# Fitting a minibinder to the thioesterase THEM4

The starting design is a 63-residue minibinder with three strands and three helices, set against a bacterial acyl-coenzyme A thioesterase, THEM4. All structures and binding effects here are model predictions, and experiments might show something different.

Target: MDYKFITGDNLEISSPGWSEGTVLQDIYPDSSFVSGVENPQSMKMVPVIRDQKIYAKYIFEKRFEGGPGLVHGGILSTVLDEMMGYATVTHNLWCVTANLEVNYRSPCPVEEEFELSAWVKEIDGKKVYTESIIFSGEEVHVESSGLFINLGQARAQTFFIPDKNYP

Starting design: MLRIRVTNNRDGAAREYNLTEVLRRSERKRRFARRNGLDPDDAAAVLAGLRRAMTGFTIEQIN

The predicted pose of the binder on its target:
């Protein structure tokens, strides 16, 4: 059941607790491979809030090549996992990935710009179900669903979490 | 010195922070402020910005 239809304030329950346009990159660990600014190997992706979802634009560099001219499927999975992780954090949860399913519908050429979006679909106790996509224009290239497990940090404070305690 | 109470609107859990010290001690939080158009050396401006940005929380100055 989607909590946003239970009360007049359902959108607050099912929506990220962050306003449109907020730049989120620095709420995640500085060492993150996908978005961390202190990791020299990081992709340096910059997630933001758009349309009540996690959103990013990204040009996959040639160093992420798998098959000739194409982004490695593992790299695509990695970015979608982190994007869905951002979605859980902005819902004031502290989760770990338990399952990741990825459908590679169309190849993603390197050196081309893609858009990514991720969101929480449902929260059921400790289980947090997420979805995400990589797309270009109207074409969806990759779809993913995730199961995240909330570690029981009901007092997740996102911006205020001490740096040494970031997961 | 600006002190705040942050309440998670999902479960009512609340914590108090010294926002001035939080911003002084953490380059990551200072970067977050700057990326969102906030001066990390102006705790009152950051407070106002966080109240706009963190709609899932209630943030109150307590001093």
């Amino acid at each position: 059941m989607d909590y946003k239809f239970i009360t007049g304030d359902n959108l607050e329950i099912s929506s990220p607790g962050w306003s449109e346009g907020t730049v989120l990159q620095d709420i995640y660990p500085d060492s993150s491979f996908v978005s961390g600014v202190e990791n020299p190997q990081s992709m340096k992706m910059v997630p933001v809030i758009r349309d009540q979802k996690i959103y990013a634009k990204y040009i996959f560099e040639k160093r992420f090549e798998g098959g000739p001219g194409l982004v490695h499927g593992g790299i695509l999975s990695t970015v979608l996992d982190e994007m869905m992780g951002y979605a859980t954090v902005t819902h004031n949860l502290w989760c770990v990935t338990a399952n990741l399913e990825v459908n590679y519908r169309s190849p993603c050429p390197v050196e081309e710009e893609f858009e990514l979006s991720a969101w929480v679909k449902e929260i059921d106790g400790k289980k947090v179900y997420t979805e995400s996509i990589i797309f270009s224009g109207e074409e969806v290239h990759v779809e993913s669903s995730g199961l995240f497990i909330n570690l029981g940090q009901a007092r997740a404070q996102t911006f205020f979490i001490p740096d040494k305690n970031y997961p | 010195m600006l002190r705040i109470r942050v309440t998670n609107n999902r479960d009512g859990a609340a914590r108090e922070y010294n926002l001035t010290e939080v911003l002084r001690r953490s380059e990551r939080k200072r970067r977050f402020a700057r990326r969102n158009g906030l001066d990390p050396d102006d705790a009152a401006a950051v407070l106002a910005g966080l109240r706009r940005a963190m709609t899932g929380f209630t943030i109150e100055q307590i001093n």

The binder's second helix lays F32 against the target's W18, I27 and F159, while binder R31 forms salt bridges with target D26, D30 and E38. The binder's strands reach target N92 and F160, and the end of its third helix and the following loop bond backbone to backbone with target S19 and G17. Each variant is compared with the working design, the best so far.

## The second helix and first strand

Is K29M an upgrade? No, it is predicted to be more of a sidegrade, and is not kept. In the second helix, methionine preserves lysine's packing on target F159 and F160 but gives up a salt bridge to D163 and a hydrogen bond to the I161 backbone. Those polar links appear dispensable when the packing survives.

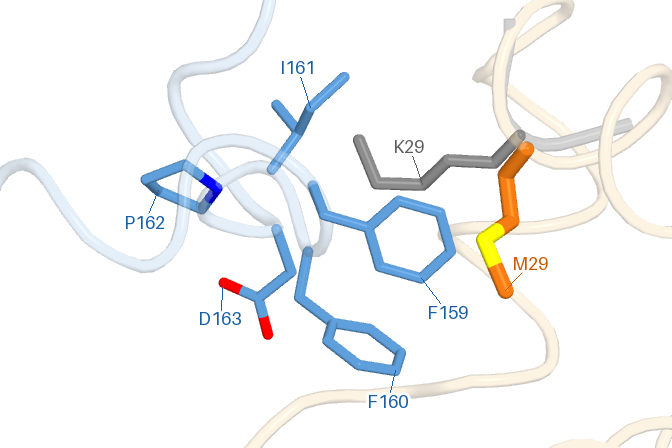
K29M beside target F159, F160, I161 and D163, with the old side chain gray, the new one orange and target residues blue. These views use one predicted model apiece and draw its polar contacts as dashes; the discussion ignores those that don't recur across predictions.

What effect does N8F have on binding? A favourable one: predicted binding improves. Asparagine in the first strand hydrogen-bonds to target N92, whereas phenylalanine packs against both N92 and H91. The broad ring probably covers enough surface to outweigh the lost bond. N8F joins the working design.

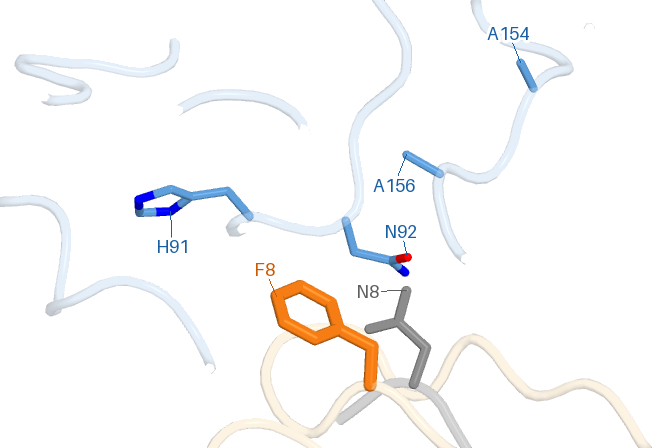
N8F near target H91 and N92.

Does F32V improve recognition of the target? No, predicted recognition worsens sharply, and no reliable binding pose emerges. Phenylalanine lies among target W18, D26, I27 and F159, a largely hydrophobic site that valine is probably too short to fill. F32 stays.

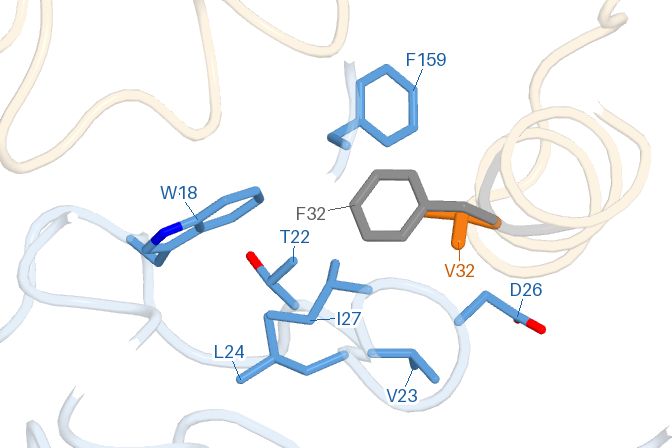
F32V laid onto the earlier design's pose, among target W18, D26, I27 and F159.

Would the binder bind better or worse after R28F/K29E? Much worse, by prediction, so both are dropped. F28 finds packing on target I27 and F160 but cannot reproduce arginine's backbone hydrogen bonds or its salt bridge to D163. E29 makes no lasting contact, and its negative charge plausibly suits this acidic neighbourhood poorly.

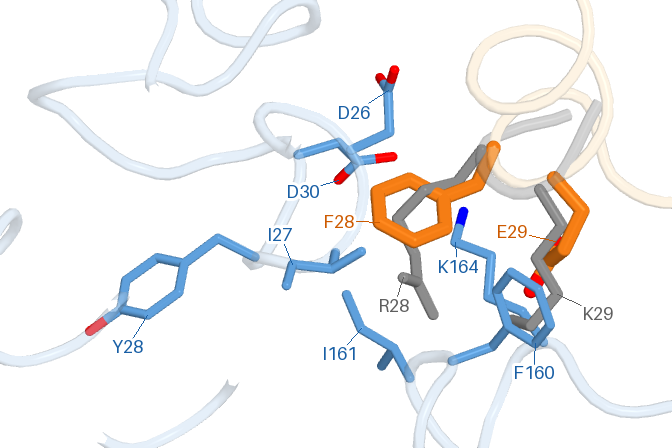
R28F/K29E near target D26, I27, D30 and F160.

Is V6I/F8L an upgrade? No, it is a predicted downgrade and is set aside. In the first strand, I6 rests on target F159 instead of F160, while L8 keeps target N92 but loses H91. Leucine may cover that surface less well than a ring, though either replacement could be responsible.

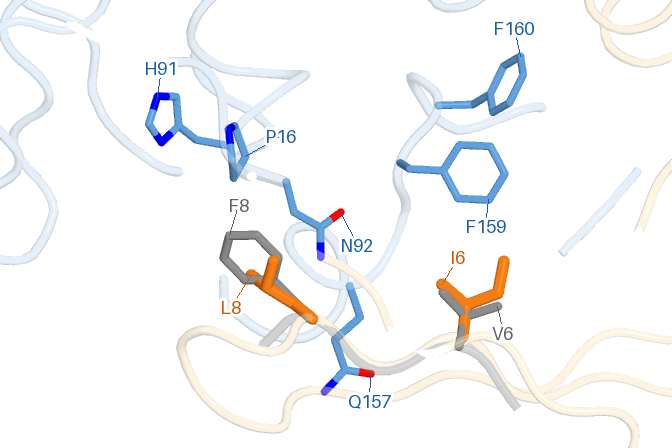
V6I/F8L beside target H91, N92, F159 and F160.

## The flanking helices and the acidic patch

How does R24E/A53I affect binding? Favourably: binding is predicted to improve, and both replacements enter the working design. At the end of the third helix, I53 keeps the backbone pairing with target S19 and adds packing on T22, which alanine does not reach. Position 24, in the first helix, has no persistent target contact either way. The added packing is a plausible explanation, but a charge effect from E24 cannot be excluded.

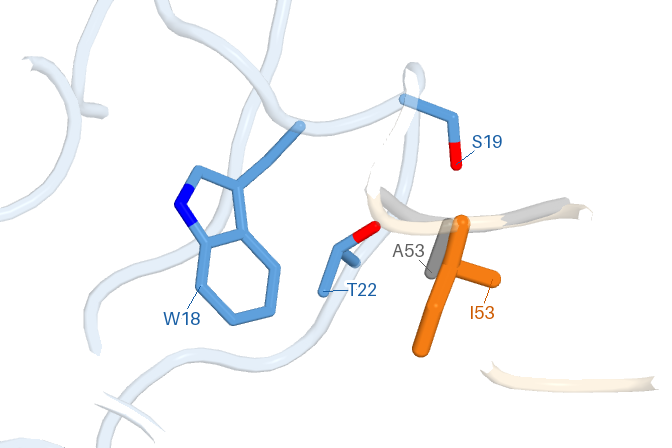
A53I beside target W18, S19 and T22.

Does R25F/R31T confer better recognition? No, recognition is predicted to worsen, and neither is kept. F25 in the first helix packs on target Y166, as arginine does. T31 rests against target D26 but forfeits the salt bridges to D26, D30 and E38, which seems the likelier cost.

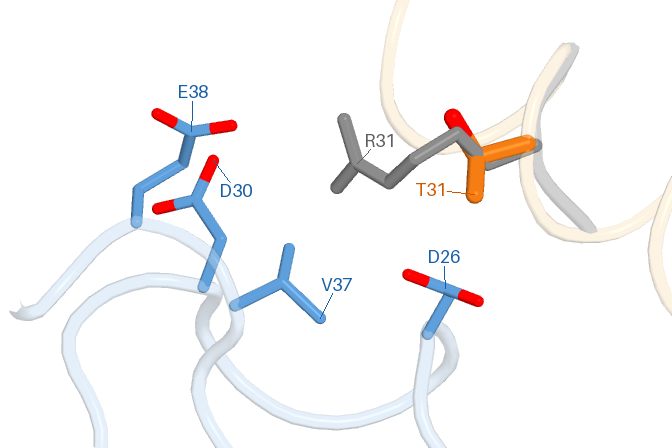
R31T facing target D26, D30, V37 and E38.

Would the binder hold the target more or less tightly with Y17F/F57Y? Neither: binding is expected to be similar, so the working design stands. F17 in the second strand shifts from target F160 to F159, and Y57 in the third keeps phenylalanine's contacts with target W18 and N92. Both positions remain aromatic, which may matter more than a hydroxyl.

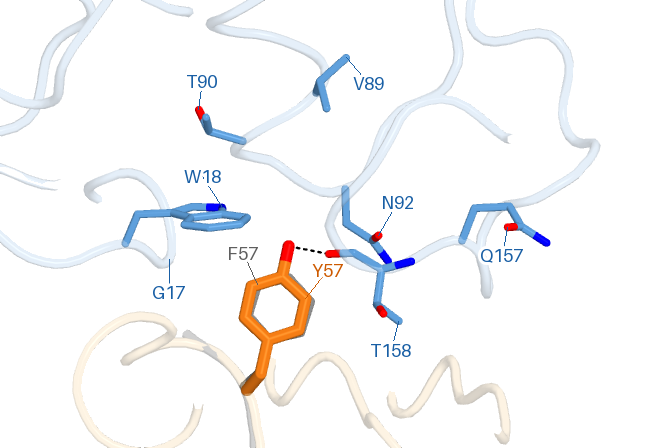
F57Y near target W18, N92 and Q157.

Is R31Y an upgrade? No, the prediction is a large downgrade. Tyrosine packs on target D26 and V37 but cannot form arginine's salt bridges, and binder R35 also loses its bridge to D26. This lone replacement suggests that the acidic patch needs positive charge, for which bulk is no substitute. R31 stays.

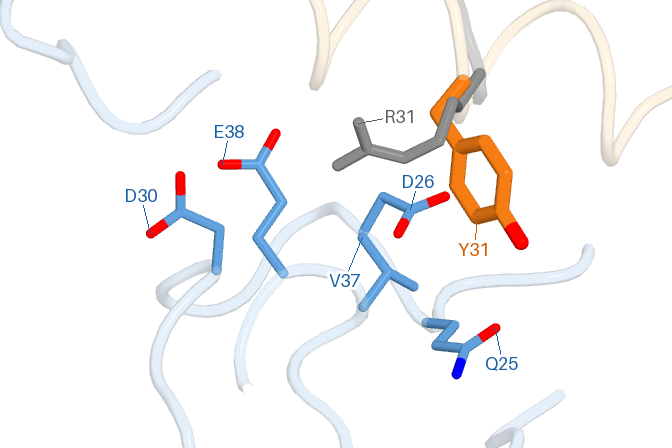
R31Y facing target D26, D30, V37 and E38.

What does A14K/F32Y do to binding? The effect is strongly unfavourable in the prediction, with no dependable pose, and the pair is discarded. A14 in the second strand has no steady hold on the target, whereas F32 sits among target W18, T22, I27 and F159. An added hydroxyl may be hard to bury there, although K14 could contribute.

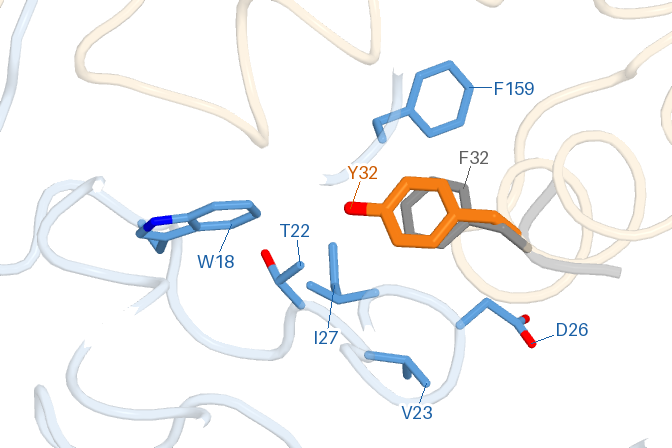
F32Y among target W18, T22, I27 and F159.

## The second helix and the target's C-terminal stretch

Does E27R/K29M improve recognition? Yes, predicted recognition improves, and both replacements are carried forward. E27 has no stable target contact, but R27 packs on target Y166 and hydrogen-bonds through its backbone to D163. M29 retains packing on target F159 and F160. Nearby, binder V22, R25 and S26 gain contacts with target F160, D163 and F159, respectively. K29M alone was neutral in an earlier design, which points toward E27R or the combination.

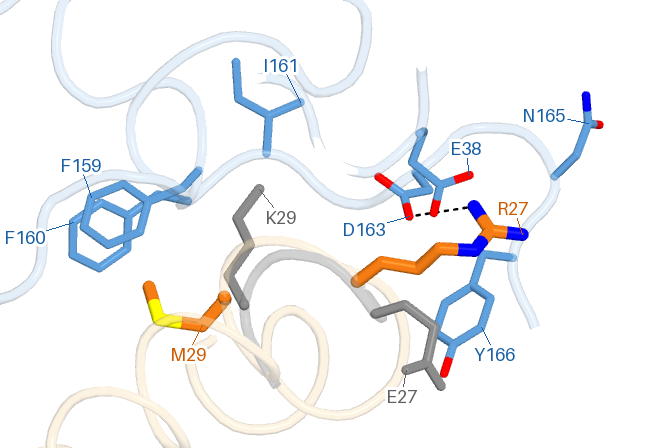
E27R/K29M beside target F159, F160, D163 and Y166.

After R28W/M54L, would the binder bind more strongly or more weakly? Far more weakly, according to the prediction, so neither replacement is adopted. R28 now hydrogen-bonds to target T158 and the backbone of D26, I27 and Y28, whereas tryptophan only grazes the site. L54, in the loop after the third helix, keeps methionine's packing on target W18 and F160. Losing the arginine network is therefore the more likely cause.

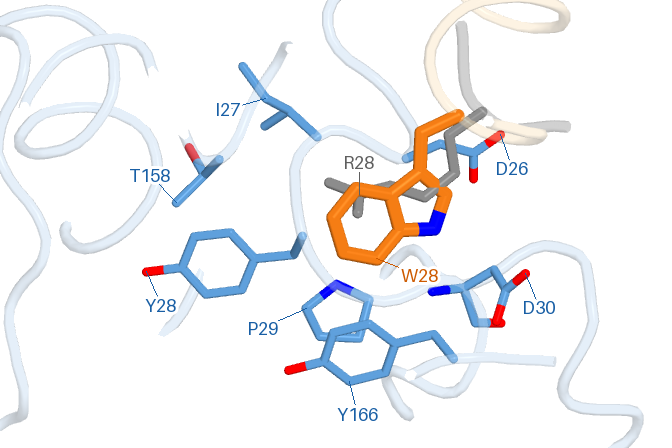
R28W near target D26, I27, Y28, D30 and T158.

Is R28F/R31H an upgrade? No, it is a steep predicted downgrade with no convincing pose, and both arginines stay. Phenylalanine cannot donate R28's hydrogen bonds, and histidine, shorter and mostly uncharged, is a poor stand-in for R31's salt bridges. Their shares of the loss cannot be separated.

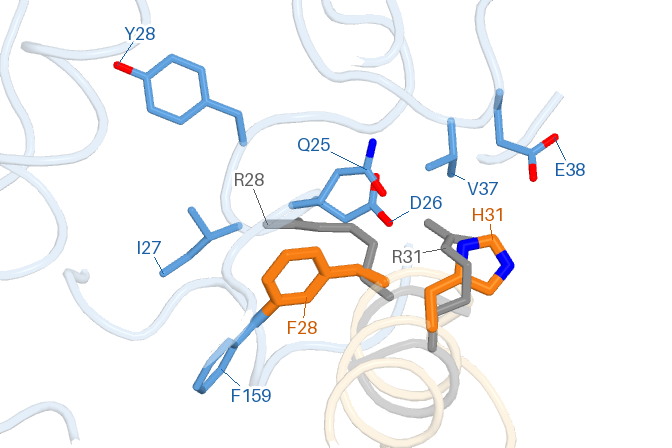
R28F/R31H near target D26, I27, Y28 and E38.

## The loops and strands

What is the effect of S26G/F57L? Very unfavourable: predicted binding suffers badly, and the pair is dropped. In the loop before the second helix, glycine loses serine's hydrogen bond to the target F159 backbone. L57 keeps target N92 but loses W18 and Q157, and binder F8 slips off target H91 and N92. A looser loop, a smaller side chain at 57, or both could be to blame.

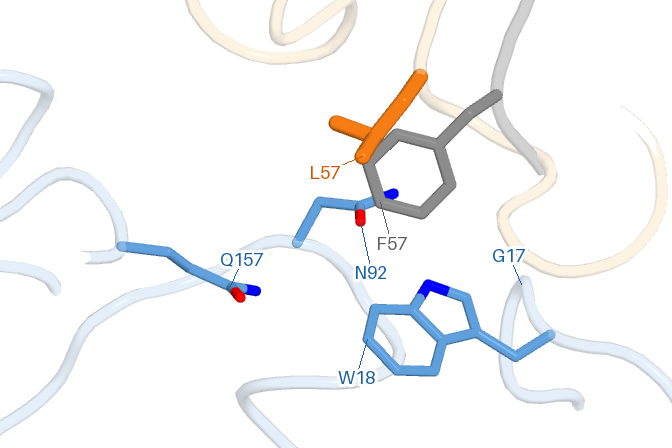
F57L near target W18, N92 and Q157.

Does E21D/M54I give improved recognition? No, the modelled recognition is much worse, so neither is retained. Position 21 in the first helix goes from no regular contact to brushing target P162. I54 holds target W18 but loses F160, as binder M29 also does. Isoleucine's branching near the backbone may stop it spanning both rings, though its effect is not isolated.

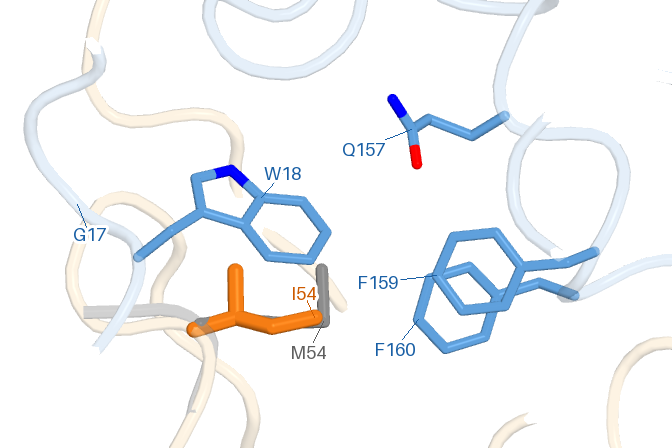
M54I near target W18, F159 and F160.

Would the binder fare better or worse after F8D/Y17F? Its predicted binding is far worse, and the working design is unchanged. D8 hydrogen-bonds to target N92 but loses the packing on H91, while F17 still rests on target F160. Since Y17F was tolerated alongside F57Y, exchanging the ring at 8 for a small charged group is the stronger suspect.

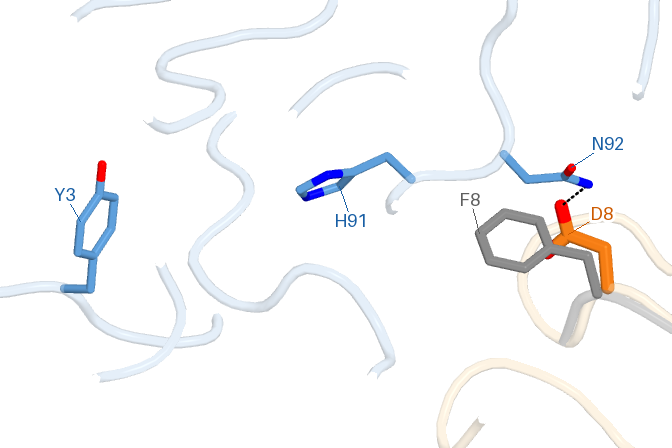
F8D near target Y3, H91 and N92.

## The whole interface

The best design carries N8F, R24E, E27R, K29M and A53I. It is predicted to bind far better than the start, with a confidently modelled interface.

Final design: MLRIRVTFNRDGAAREYNLTEVLERSRRMRRFARRNGLDPDDAAAVLAGLRRIMTGFTIEQIN

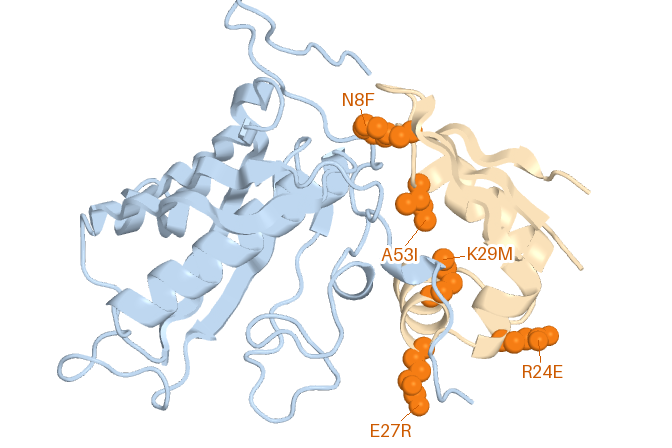
The final complex, with the target pale blue, the binder pale orange and side chains that differ from the start as orange spheres.

The predictions favor a hydrophobic centre on target W18, I27, F159 and F160, met by phenylalanine at binder position 32 and long, flexible side chains at 29 and 54. Around it they favor aromatic rings at 8, against target H91 and N92, and at 57, against target W18 and N92. Binder R31 supplies positive charge to the target's acidic patch, and R28 donates hydrogen bonds to the adjacent backbone. Binder I53 and R27 extend the packing to target T22 and Y166, though each arrived with another replacement.

The predictions argue against shrinking F32 or removing the charge at 31. With less certainty, because the evidence comes from paired replacements, they also disfavor a hydroxyl at 32, aromatics at 28, acids at 8 or 29, glycine at 26, isoleucine at 54 and leucine at 8 or 57.